# Side-chain substitutions in a minibinder against THEM4

A binder at this site on the acyl-coenzyme A thioesterase THEM4 had to cover a mixed surface, where exposed nonpolar side chains on β-strands lay among acidic and basic residues, next to an arginine-bearing helix. The chemical problem was to bury the nonpolar groups while giving the charged ones water or suitable partners.

Target sequence: MAAATSPYDPGSQEATYWQARQRLASATRALNEKLVSTDIDPELAAALTEKIEGLAAELSQAQQVTGLVDMAKRGQRGTIDDVMGELVSVGGRSHPCSPELLWQEEPNRIIGTVTFGQAFEGPPGHVHGGWVAGVLDHLMGMTHVRTGHPGMTGGLSVRYLKPTPLNQRIEVSAQATELDDKRTEVKAEMRFGETTTATAEAIFVRVDREKFGFETP

Starting binder sequence: SSEEDVRELERKLEELEREIEEAKREAEASGDPEVRREGRALYNIFKEIIERFKAGALTPEEFFRQIGYEDELAREILRLAEKIERRRR

The predicted pose of the binder on its target:
Amino acid sequence: MAAATSPYDPGSQEATYWQARQRLASATRALNEKLVSTDIDPELAAALTEKIEGLAAELSQAQQVTGLVDMAKRGQRGTIDDVMGELVSVGGRSHPCSPELLWQEEPNRIIGTVTFGQAFEGPPGHVHGGWVAGVLDHLMGMTHVRTGHPGMTGGLSVRYLKPTPLNQRIEVSAQATELDDKRTEVKAEMRFGETTTATAEAIFVRVDREKFGFETP
Amino acid sequence: SSEEDVRELERKLEELEREIEEAKREAEASGDPEVRREGRALYNIFKEIIERFKAGALTPEEFFRQIGYEDELAREILRLAEKIERRRR
Repeated sequence: MAAATSPYDPGSQEATYWQARQRLASATRALNEKLVSTDIDPELAAALTEKIEGLAAELSQAQQVTGLVDMAKRGQRGTIDDVMGELVSVGGRSHPCSPELLWQEEPNRIIGTVTFGQAFEGPPGHVHGGWVAGVLDHLMGMTHVRTGHPGMTGGLSVRYLKPTPLNQRIEVSAQATELDDKRTEVKAEMRFGETTTATAEAIFVRVDREKFGFETP
Repeated sequence: SSEEDVRELERKLEELEREIEEAKREAEASGDPEVRREGRALYNIFKEIIERFKAGALTPEEFFRQIGYEDELAREILRLAEKIERRRR
């Protein structure tokens, strides 16, 4: 099935590299979930700390990278857009701290799903509002980039309508609508079933790319 | 055996793929363009999850959470995948 959403050619060096990184991030996210969902006594905590510190020490022996641009320059990692898709903190497929967010893109619209485990708990049994806002912000930014018009925003507004439950598949979406020649409105929502739990909106004001030197992805 | 468990996992994943294809076809039959659009998007999302899992990019626990099914097939896949992973350790 050629409909796989990977940006990499199957069998390429980029595909192999990022698949290994995705599995590592997946295992790390699973560990984080267990750490917050297990009643860990101090003796077990000390033993686990030694193991985790050992892993960190191993990584300190490897070559370090100072950000997404530096990672993209290392070759066989894909484009800067590919690296962002893997390592941004919200939505990055290879990011160990990201909620489990997936999406499909259209020019003015993104539709996706996210599941928040206990590692993202805020109010008991429900997702922390900062993570709700972070996912909505990420979708809106991606939707705006997909319009192909660079712009600047005056802010992000989020409305929390109902608590978003943990450990459930949550539907998310964002849509851009042109208001006029200069402004684009982006709206996003988070839904559990038929219930909207949060909404967000922003206005992007187009800027002249040549005047301000902006580059599109 | 381990080989039998792997073959059974592959069969169950094929069954899951058939289920998401059928759900897509039902959504595409809708007269509502939003339902059709959402159905295609969800299909592509589920296909990505399955492909990443087949490629070894997801742990079984994360695969199950991303699929989000609360049915017997999803639980059978999780149990079998965890069994296979334990034997490899």

The 89-residue binder met the target mainly through its second and third helices and the loop between them. Each candidate was made from, and compared with, the best design so far, called the template. All structures and binding effects described here were computed, and none was measured.

## 1. Phe46Asp and Glu61Asp

Binder Phe46, in helix 2, rested against target Arg169, and Glu61, in helix 3, formed a salt bridge with target Lys34. Put simply, the substitutions made the binder stick more tightly in the prediction, and this candidate became the template.

Asp46 formed a salt bridge with Arg169, and binder Gln66 gained a backbone hydrogen bond to the same arginine. Asp61 had no lasting contact. The new charge pair plausibly outweighed the lost one, although neither substitution was tested alone.

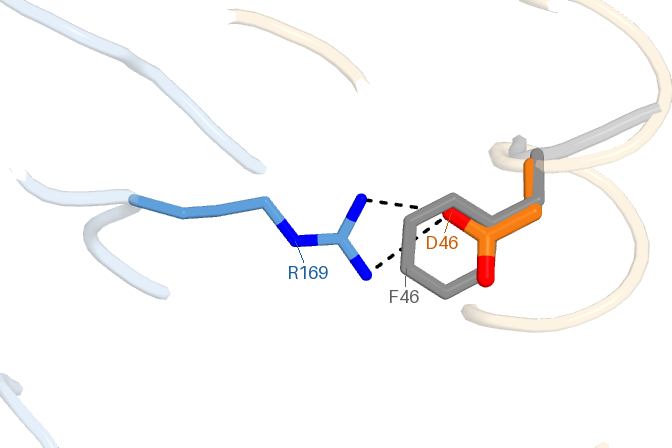
Phe46Asp beside target Arg169, with the old side chain in gray, the new one in orange and the target's residues in blue. Throughout, dashed lines are the polar contacts of just the one model drawn; some don't hold up in repeat predictions, and the text doesn't count them.

## 2. Leu58Ile and Gln66Met

Binder Leu58, in the loop, grazed target Arg23 and Ser26. Gln66, in helix 3, lay against target Glu100 and Leu102, besides its bond to Arg169. With these substitutions, the predicted association seemed to hold, and the template was kept.

Ile58 settled against Ser26. Met66 retained Glu100 and Leu102 but not the hydrogen bond, and binder Arg52 lost its bond to target Gln22. Small gains in packing may have balanced these losses.

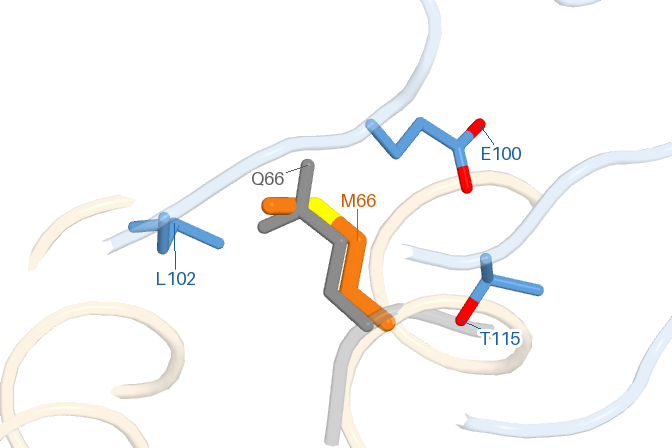
Gln66Met with target Glu100, Leu102 and Thr115.

## 3. Glu34Asp and Gln66Asp

Binder Glu34, in helix 2, paired with target Arg109, while Gln66 touched target Glu100, Leu102 and Arg169. Carrying both aspartates, the binder was expected to attach about as firmly, so neither was adopted.

Asp34 preserved the salt bridge. Asp66 left Leu102 and brought like charge near Glu100, but gained a hydrogen bond to target Thr115. The binder's loop lost its backbone bonds to target Arg23. Both substituted positions appeared to tolerate a shorter side chain.

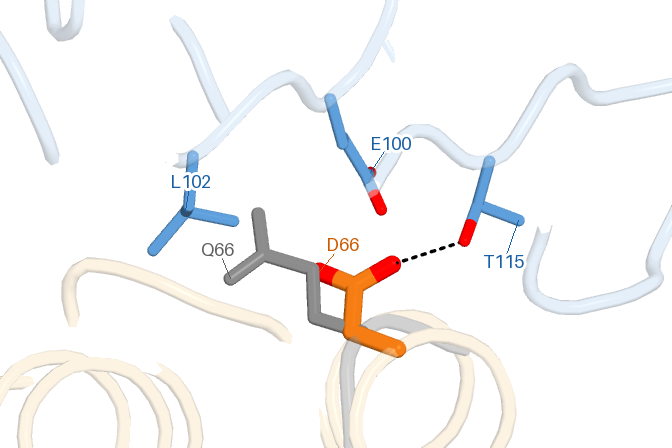
Gln66Asp with target Glu100, Leu102 and Thr115.

## 4. Ile45Asn and Gly56Glu

Binder Ile45, in helix 2, sat on target Leu102, Trp103, Gln104 and Gly112. Gly56, in the loop, made a backbone hydrogen bond to target Arg23. The computed outcome was a strongly destabilized complex, and the candidate was discarded.

No reliable binding arrangement emerged. Asparagine may have been too polar for the strand surface, or glutamate may have strained a turn that needed glycine's flexibility.

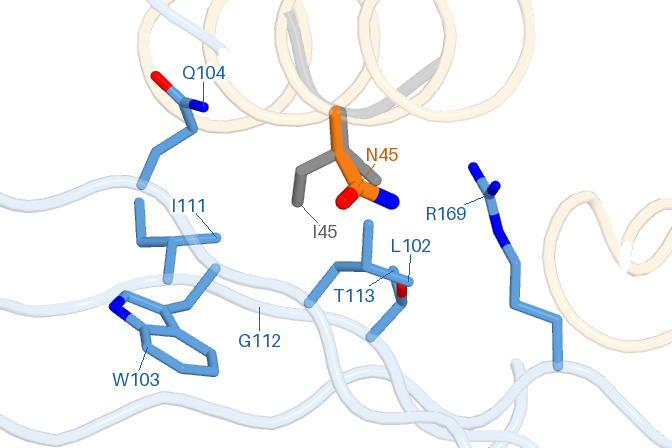
Ile45Asn laid onto the template's pose, with target residues including Leu102, Trp103, Gln104 and Gly112.

## 5. Glu38Arg and Gln66Met

Binder Glu38, in helix 2, formed a salt bridge with target Arg191 but also lay near target Glu171. Gln66 still contacted target Glu100, Leu102 and Arg169. This variant was predicted to bind better, and it became the template.

Arg38 reversed the arrangement, pairing with Glu171 while lying near Arg191. Met66 kept the glutamine's contacts. Because Met66 had brought no net gain in candidate 2, Arg38 was the likelier contributor, perhaps because Glu171 was the more accessible partner.

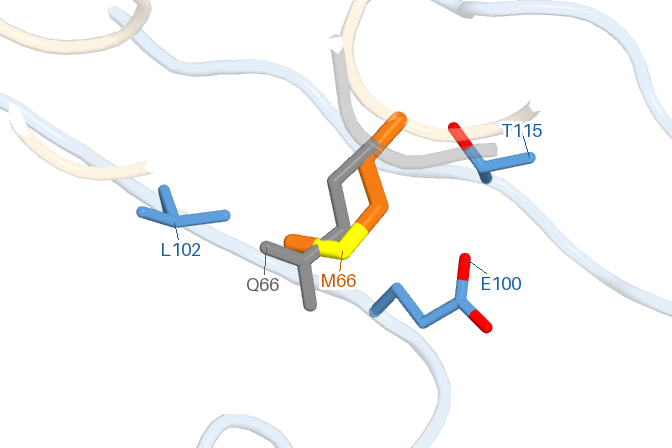
Gln66Met with target Glu100, Leu102 and Thr115.

## 6. Asp46Gln and Arg52Trp

Binder Asp46 paired with target Arg169, and Arg52, in helix 2, lay against target Arg93 despite their like charges. Judged by the prediction, this variant might well bind far less tightly than the template, which was retained.

The binder could not be placed with confidence. Glutamine removed the charge that complemented Arg169, and the rigid tryptophan ring may not have fitted where a flexible arginine had. Either could have been responsible.

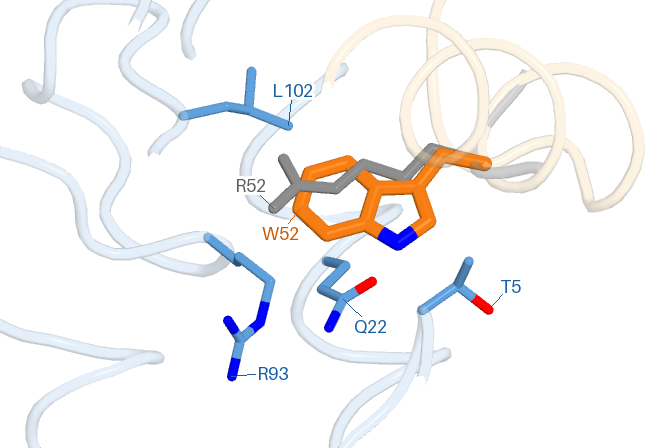
Arg52Trp laid onto the template's pose, with target Thr5, Gln22, Arg93 and Leu102.

## 7. Arg38Val and Ile45Leu

Binder Arg38 paired with target Glu171, and Ile45 now covered target Thr113 as well as Leu102, Trp103, Gln104 and Gly112. In short, the substitutions made the modelled binder stick much less tightly, and they were dropped.

Val38 only brushed target Arg109 and Ile111, leaving no salt bridge. Leu45 kept most contacts but missed Thr113, and binder Arg65 lost its backbone bond to target Thr115. Leucine's different branching may have compounded the loss of charge.

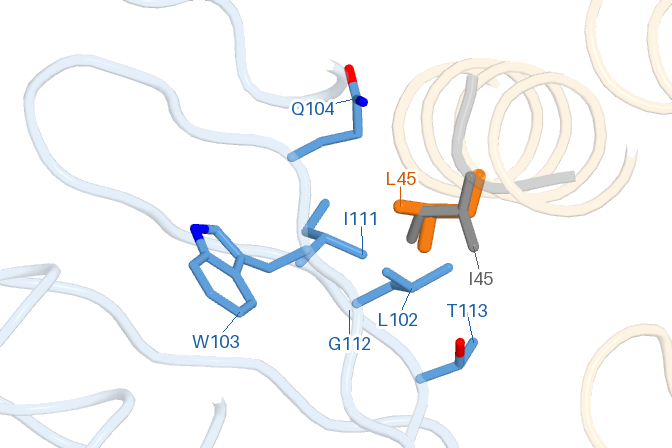
Ile45Leu with target residues including Leu102, Trp103, Gln104, Gly112 and Thr113.

## 8. Ile49Glu and Arg52Gln

In helix 2, binder Ile49 rested on target Leu102, and Arg52 on target Arg93. With these substitutions, the predicted association deteriorated sharply, and the template stood.

No dependable pose was found. A carboxylate against Leu102 would shed water without gaining a partner, a plausible penalty, although Gln52 may also have contributed.

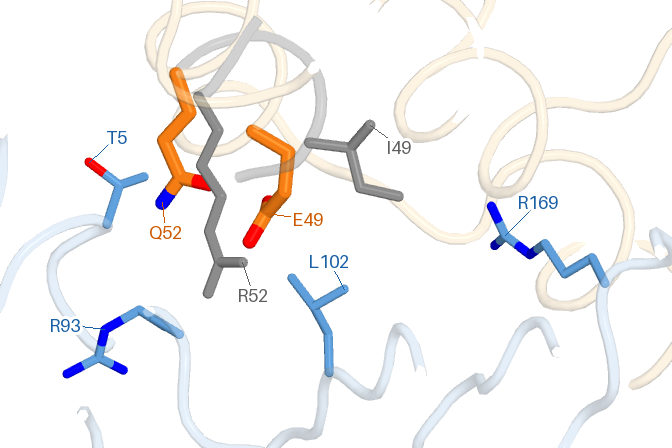
Ile49Glu and Arg52Gln laid onto the template's pose, with target Thr5, Arg93, Leu102 and Arg169.

## 9. Arg38Ser and Glu51Asn

Binder Arg38 bridged to target Glu171, whereas Glu51, also in helix 2, scarcely reached target Thr5. Carrying these substitutions, the binder was predicted to attach less firmly, and it was set aside.

Ser38, like valine, only skimmed target Arg109 and Ile111, and Asn51 made no stable contact. The missing salt bridge was the likely cost. The steeper decline in candidate 7 hinted that Leu45 had carried a penalty of its own.

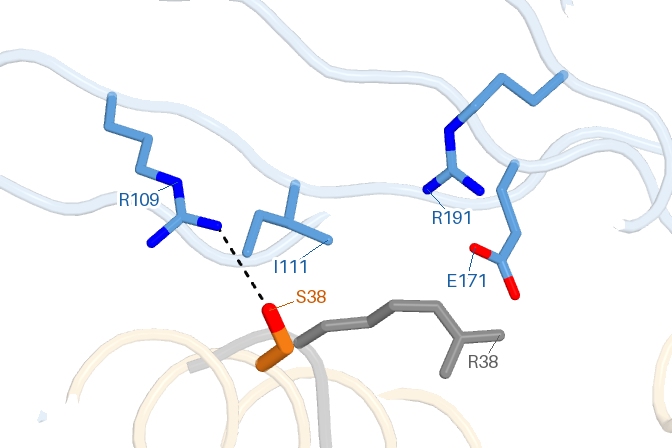
Arg38Ser with target Arg109, Ile111, Glu171 and Arg191.

## 10. Ile45Ala and Glu62Leu

Binder Ile45 covered the target strands around Leu102. Glu62, in helix 3, hydrogen-bonded to target Ser26 and paired with Arg29, while lying against Glu100. The outcome was a less stable modelled complex, and the template remained.

Ala45 made only glancing contact with target Leu102 and Thr113, and Leu62 kept only Glu100. Nonpolar coverage and polar pairing were lost together, and new packing of binder Arg38 and Leu42 against target Glu171 apparently did not compensate.

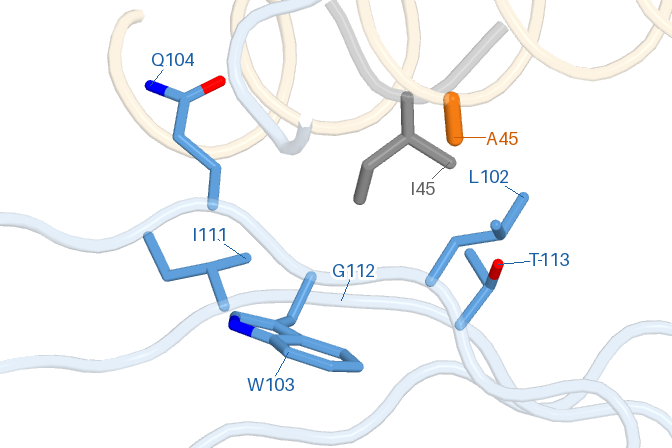
Ile45Ala with target residues including Leu102, Trp103, Gln104 and Thr113.

## 11. Ala41Pro and Glu62Lys

Binder Ala41, in helix 2, fitted against target Gln104 and Ile111, and Glu62 engaged target Ser26 and Arg29. This variant was predicted to bind far worse and was not kept.

Its position on the target was uncertain. Proline, which lacks a backbone NH, could have distorted the helix, while lysine would have put positive charge beside Arg29.

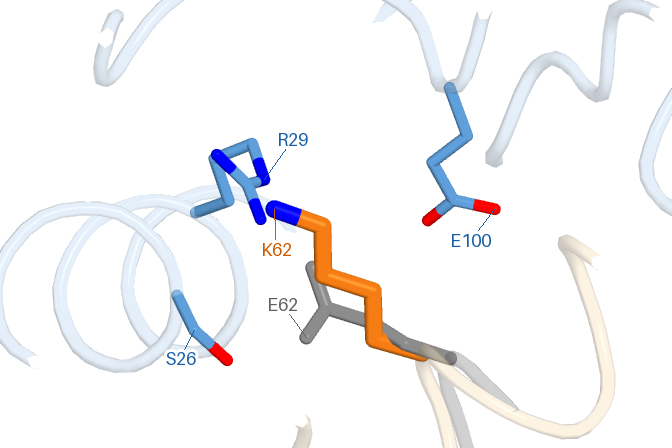
Glu62Lys laid onto the template's pose, with target Ser26, Arg29 and Glu100.

## 12. Lys12Leu and Thr59Met

Binder Lys12, in helix 1, had no persistent target contact. Thr59, in the loop, made a backbone hydrogen bond to target Ser26. By prediction, this variant might well bind more tightly than the template, which it replaced.

Met59 kept the bond and added packing against target Ser26 and Ala27, although binder Met66 lost its bond to target Arg169. The longer nonpolar side chain probably covered the target helix better. Leu12 stayed out of contact, but an indirect effect could not be excluded.

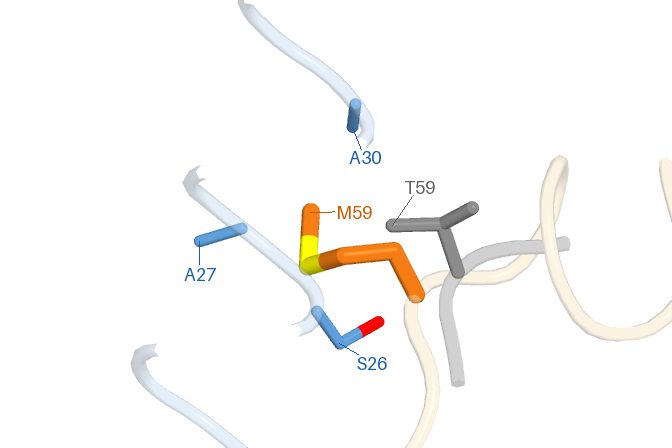
Thr59Met with target Ser26, Ala27 and Ala30.

## 13. Glu26Arg and Leu58Ile

Binder Glu26, in helix 1, made no regular contact, and Leu58 lightly touched target Ser26 and Arg29. Put simply, the binder was predicted to stick much as before, and the template was unchanged.

Binder Arg26 likewise stayed clear, and Ile58 only brushed target Ser26. Both positions were probably too peripheral for these changes to matter.

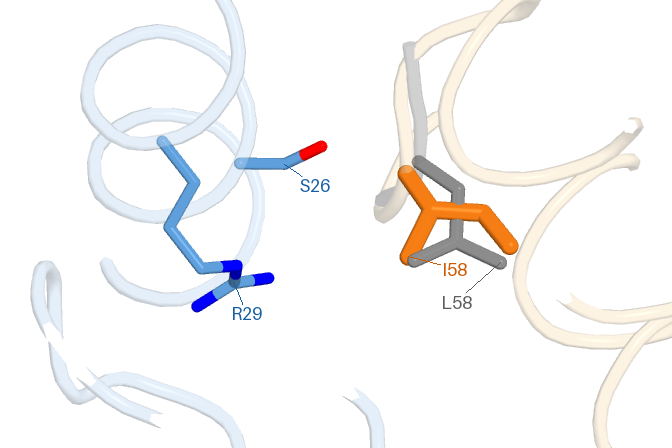
Leu58Ile with target Ser26 and Arg29.

## 14. Ile49Val and Leu58Ile

Binder Ile49 lay on target Leu102, and Leu58 skirted target Ser26 and Arg29. With this pair, the computed association seemed to deteriorate severely, and the candidate was rejected.

No trustworthy pose remained. Ile58 had been tolerated in candidates 2 and 13, so suspicion fell on Val49. Together with the glutamate variant, this suggested that covering Leu102 required both nonpolar character and isoleucine's reach.

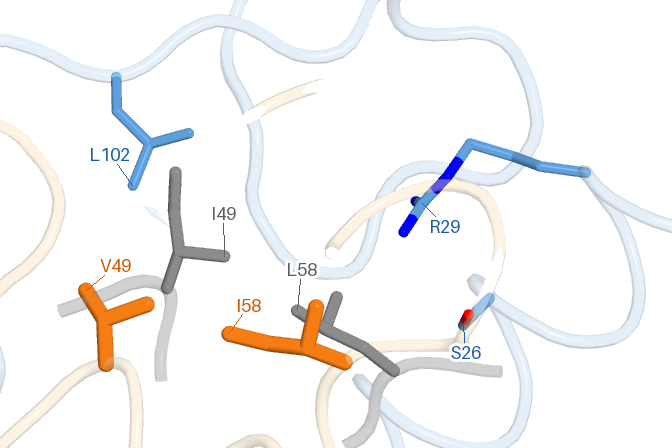
Ile49Val and Leu58Ile laid onto the template's pose, with target Ser26, Arg29 and Leu102.

## 15. Ile45Tyr and Met66Asn

Binder Ile45 spanned target Leu102 to Gln104, Gly112 and Thr113, and Met66 touched target Glu100 and Leu102. Carrying both substitutions, the binder was expected to attach far less firmly, and neither was retained.

Tyr45 hydrogen-bonded to the Gly112 backbone but lost Trp103. Asn66 left Leu102 and gained a backbone bond to target Arg169. Along helix 2, binder Glu34 and Arg37 lost their hold on target Arg109. Since position 66 had earlier tolerated aspartate, the bulky ring shifting the helix was the likelier explanation.

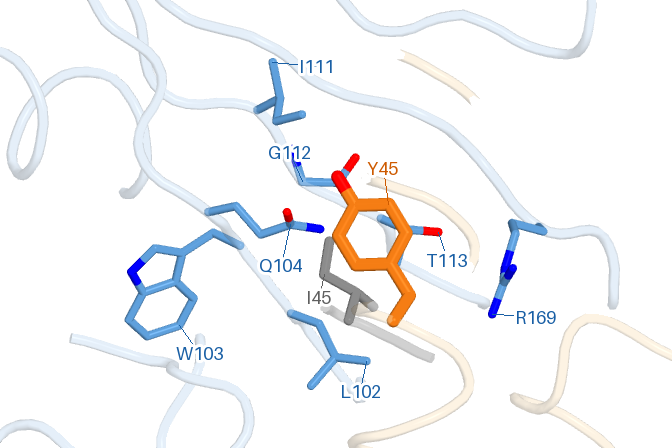
Ile45Tyr with target residues including Leu102, Trp103, Gln104, Gly112 and Thr113.

## 16. Phe64Leu and Arg87Gln

Neither binder Phe64, in helix 3, nor Arg87, in helix 4, consistently touched the target. The computed outcome was a complex of about the same stability, and the template was kept.

Leu64 and Gln87 also stayed off the interface, which probably explained the lack of effect.

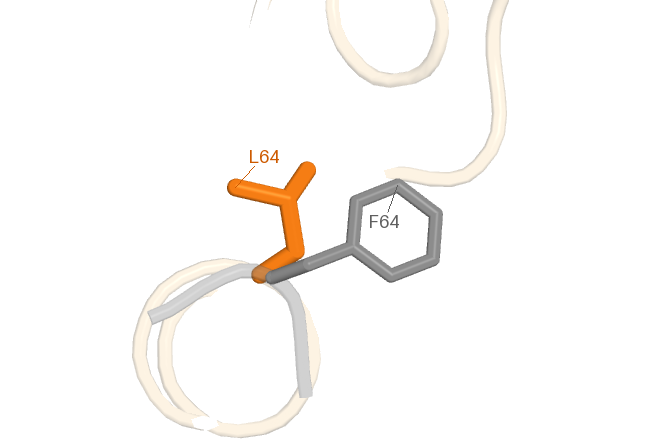
Phe64Leu, with no target residue close enough to be drawn.

## 17. Leu42Tyr and Ile45Ala

Binder Leu42, in helix 2, lay at the fringe of target Thr113, Arg169 and Glu171, beside Ile45 and its broad strand contact. This variant was predicted to bind much worse and was not adopted.

Tyr42 pressed against Thr113 and Arg169, but Ala45 retained only target Leu102, and binder Arg65 lost target Thr115 and Asn167. Added bulk a turn away apparently could not replace the isoleucine and may have disturbed the fit further.

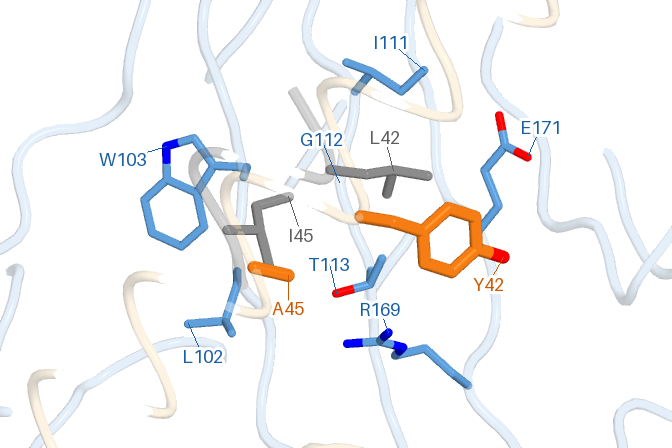
Leu42Tyr and Ile45Ala with target residues including Leu102, Thr113, Arg169 and Glu171.

## The final design and what the site favored

Candidate 12 was the best overall, carrying Lys12Leu, Glu38Arg, Phe46Asp, Thr59Met, Glu61Asp and Gln66Met. It was predicted to bind far better than the starting design, with a confidently modelled interface.

Final binder sequence: SSEEDVRELERLLEELEREIEEAKREAEASGDPEVRRRGRALYNIDKEIIERFKAGALMPDEFFRMIGYEDELAREILRLAEKIERRRR

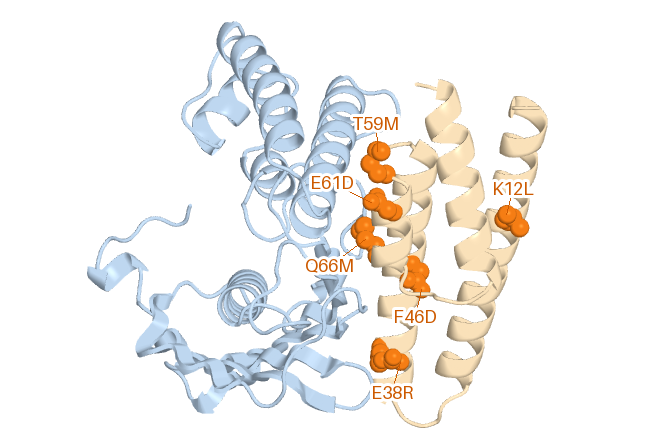
The final complex, with the target in pale blue, the binder in pale orange and side chains that differ from the start as orange spheres.

The predictions favored a closely fitted nonpolar center, with binder Ile45 and Ile49 over target Leu102 and the neighboring strand surface, and a small Ala41 against target Gln104 and Ile111. Around it they favored complementary charges: an acid at binder position 46 for target Arg169, arginine at 38 for Glu171, glutamate at 62 for Arg29 and Ser26, and either acid at 34 for Arg109. Methionine at 59 appeared to suit target Ser26 and Ala27, whereas binder positions 58 and 66 were more permissive.

Because substitutions came in pairs, these assignments remained inferences. The predictions argued against changing the size, branching or polarity of either central isoleucine, putting proline in the middle of helix 2, or removing the charge pairs at binder positions 38, 46 and 62. They also advised caution in replacing Arg52 or Gly56.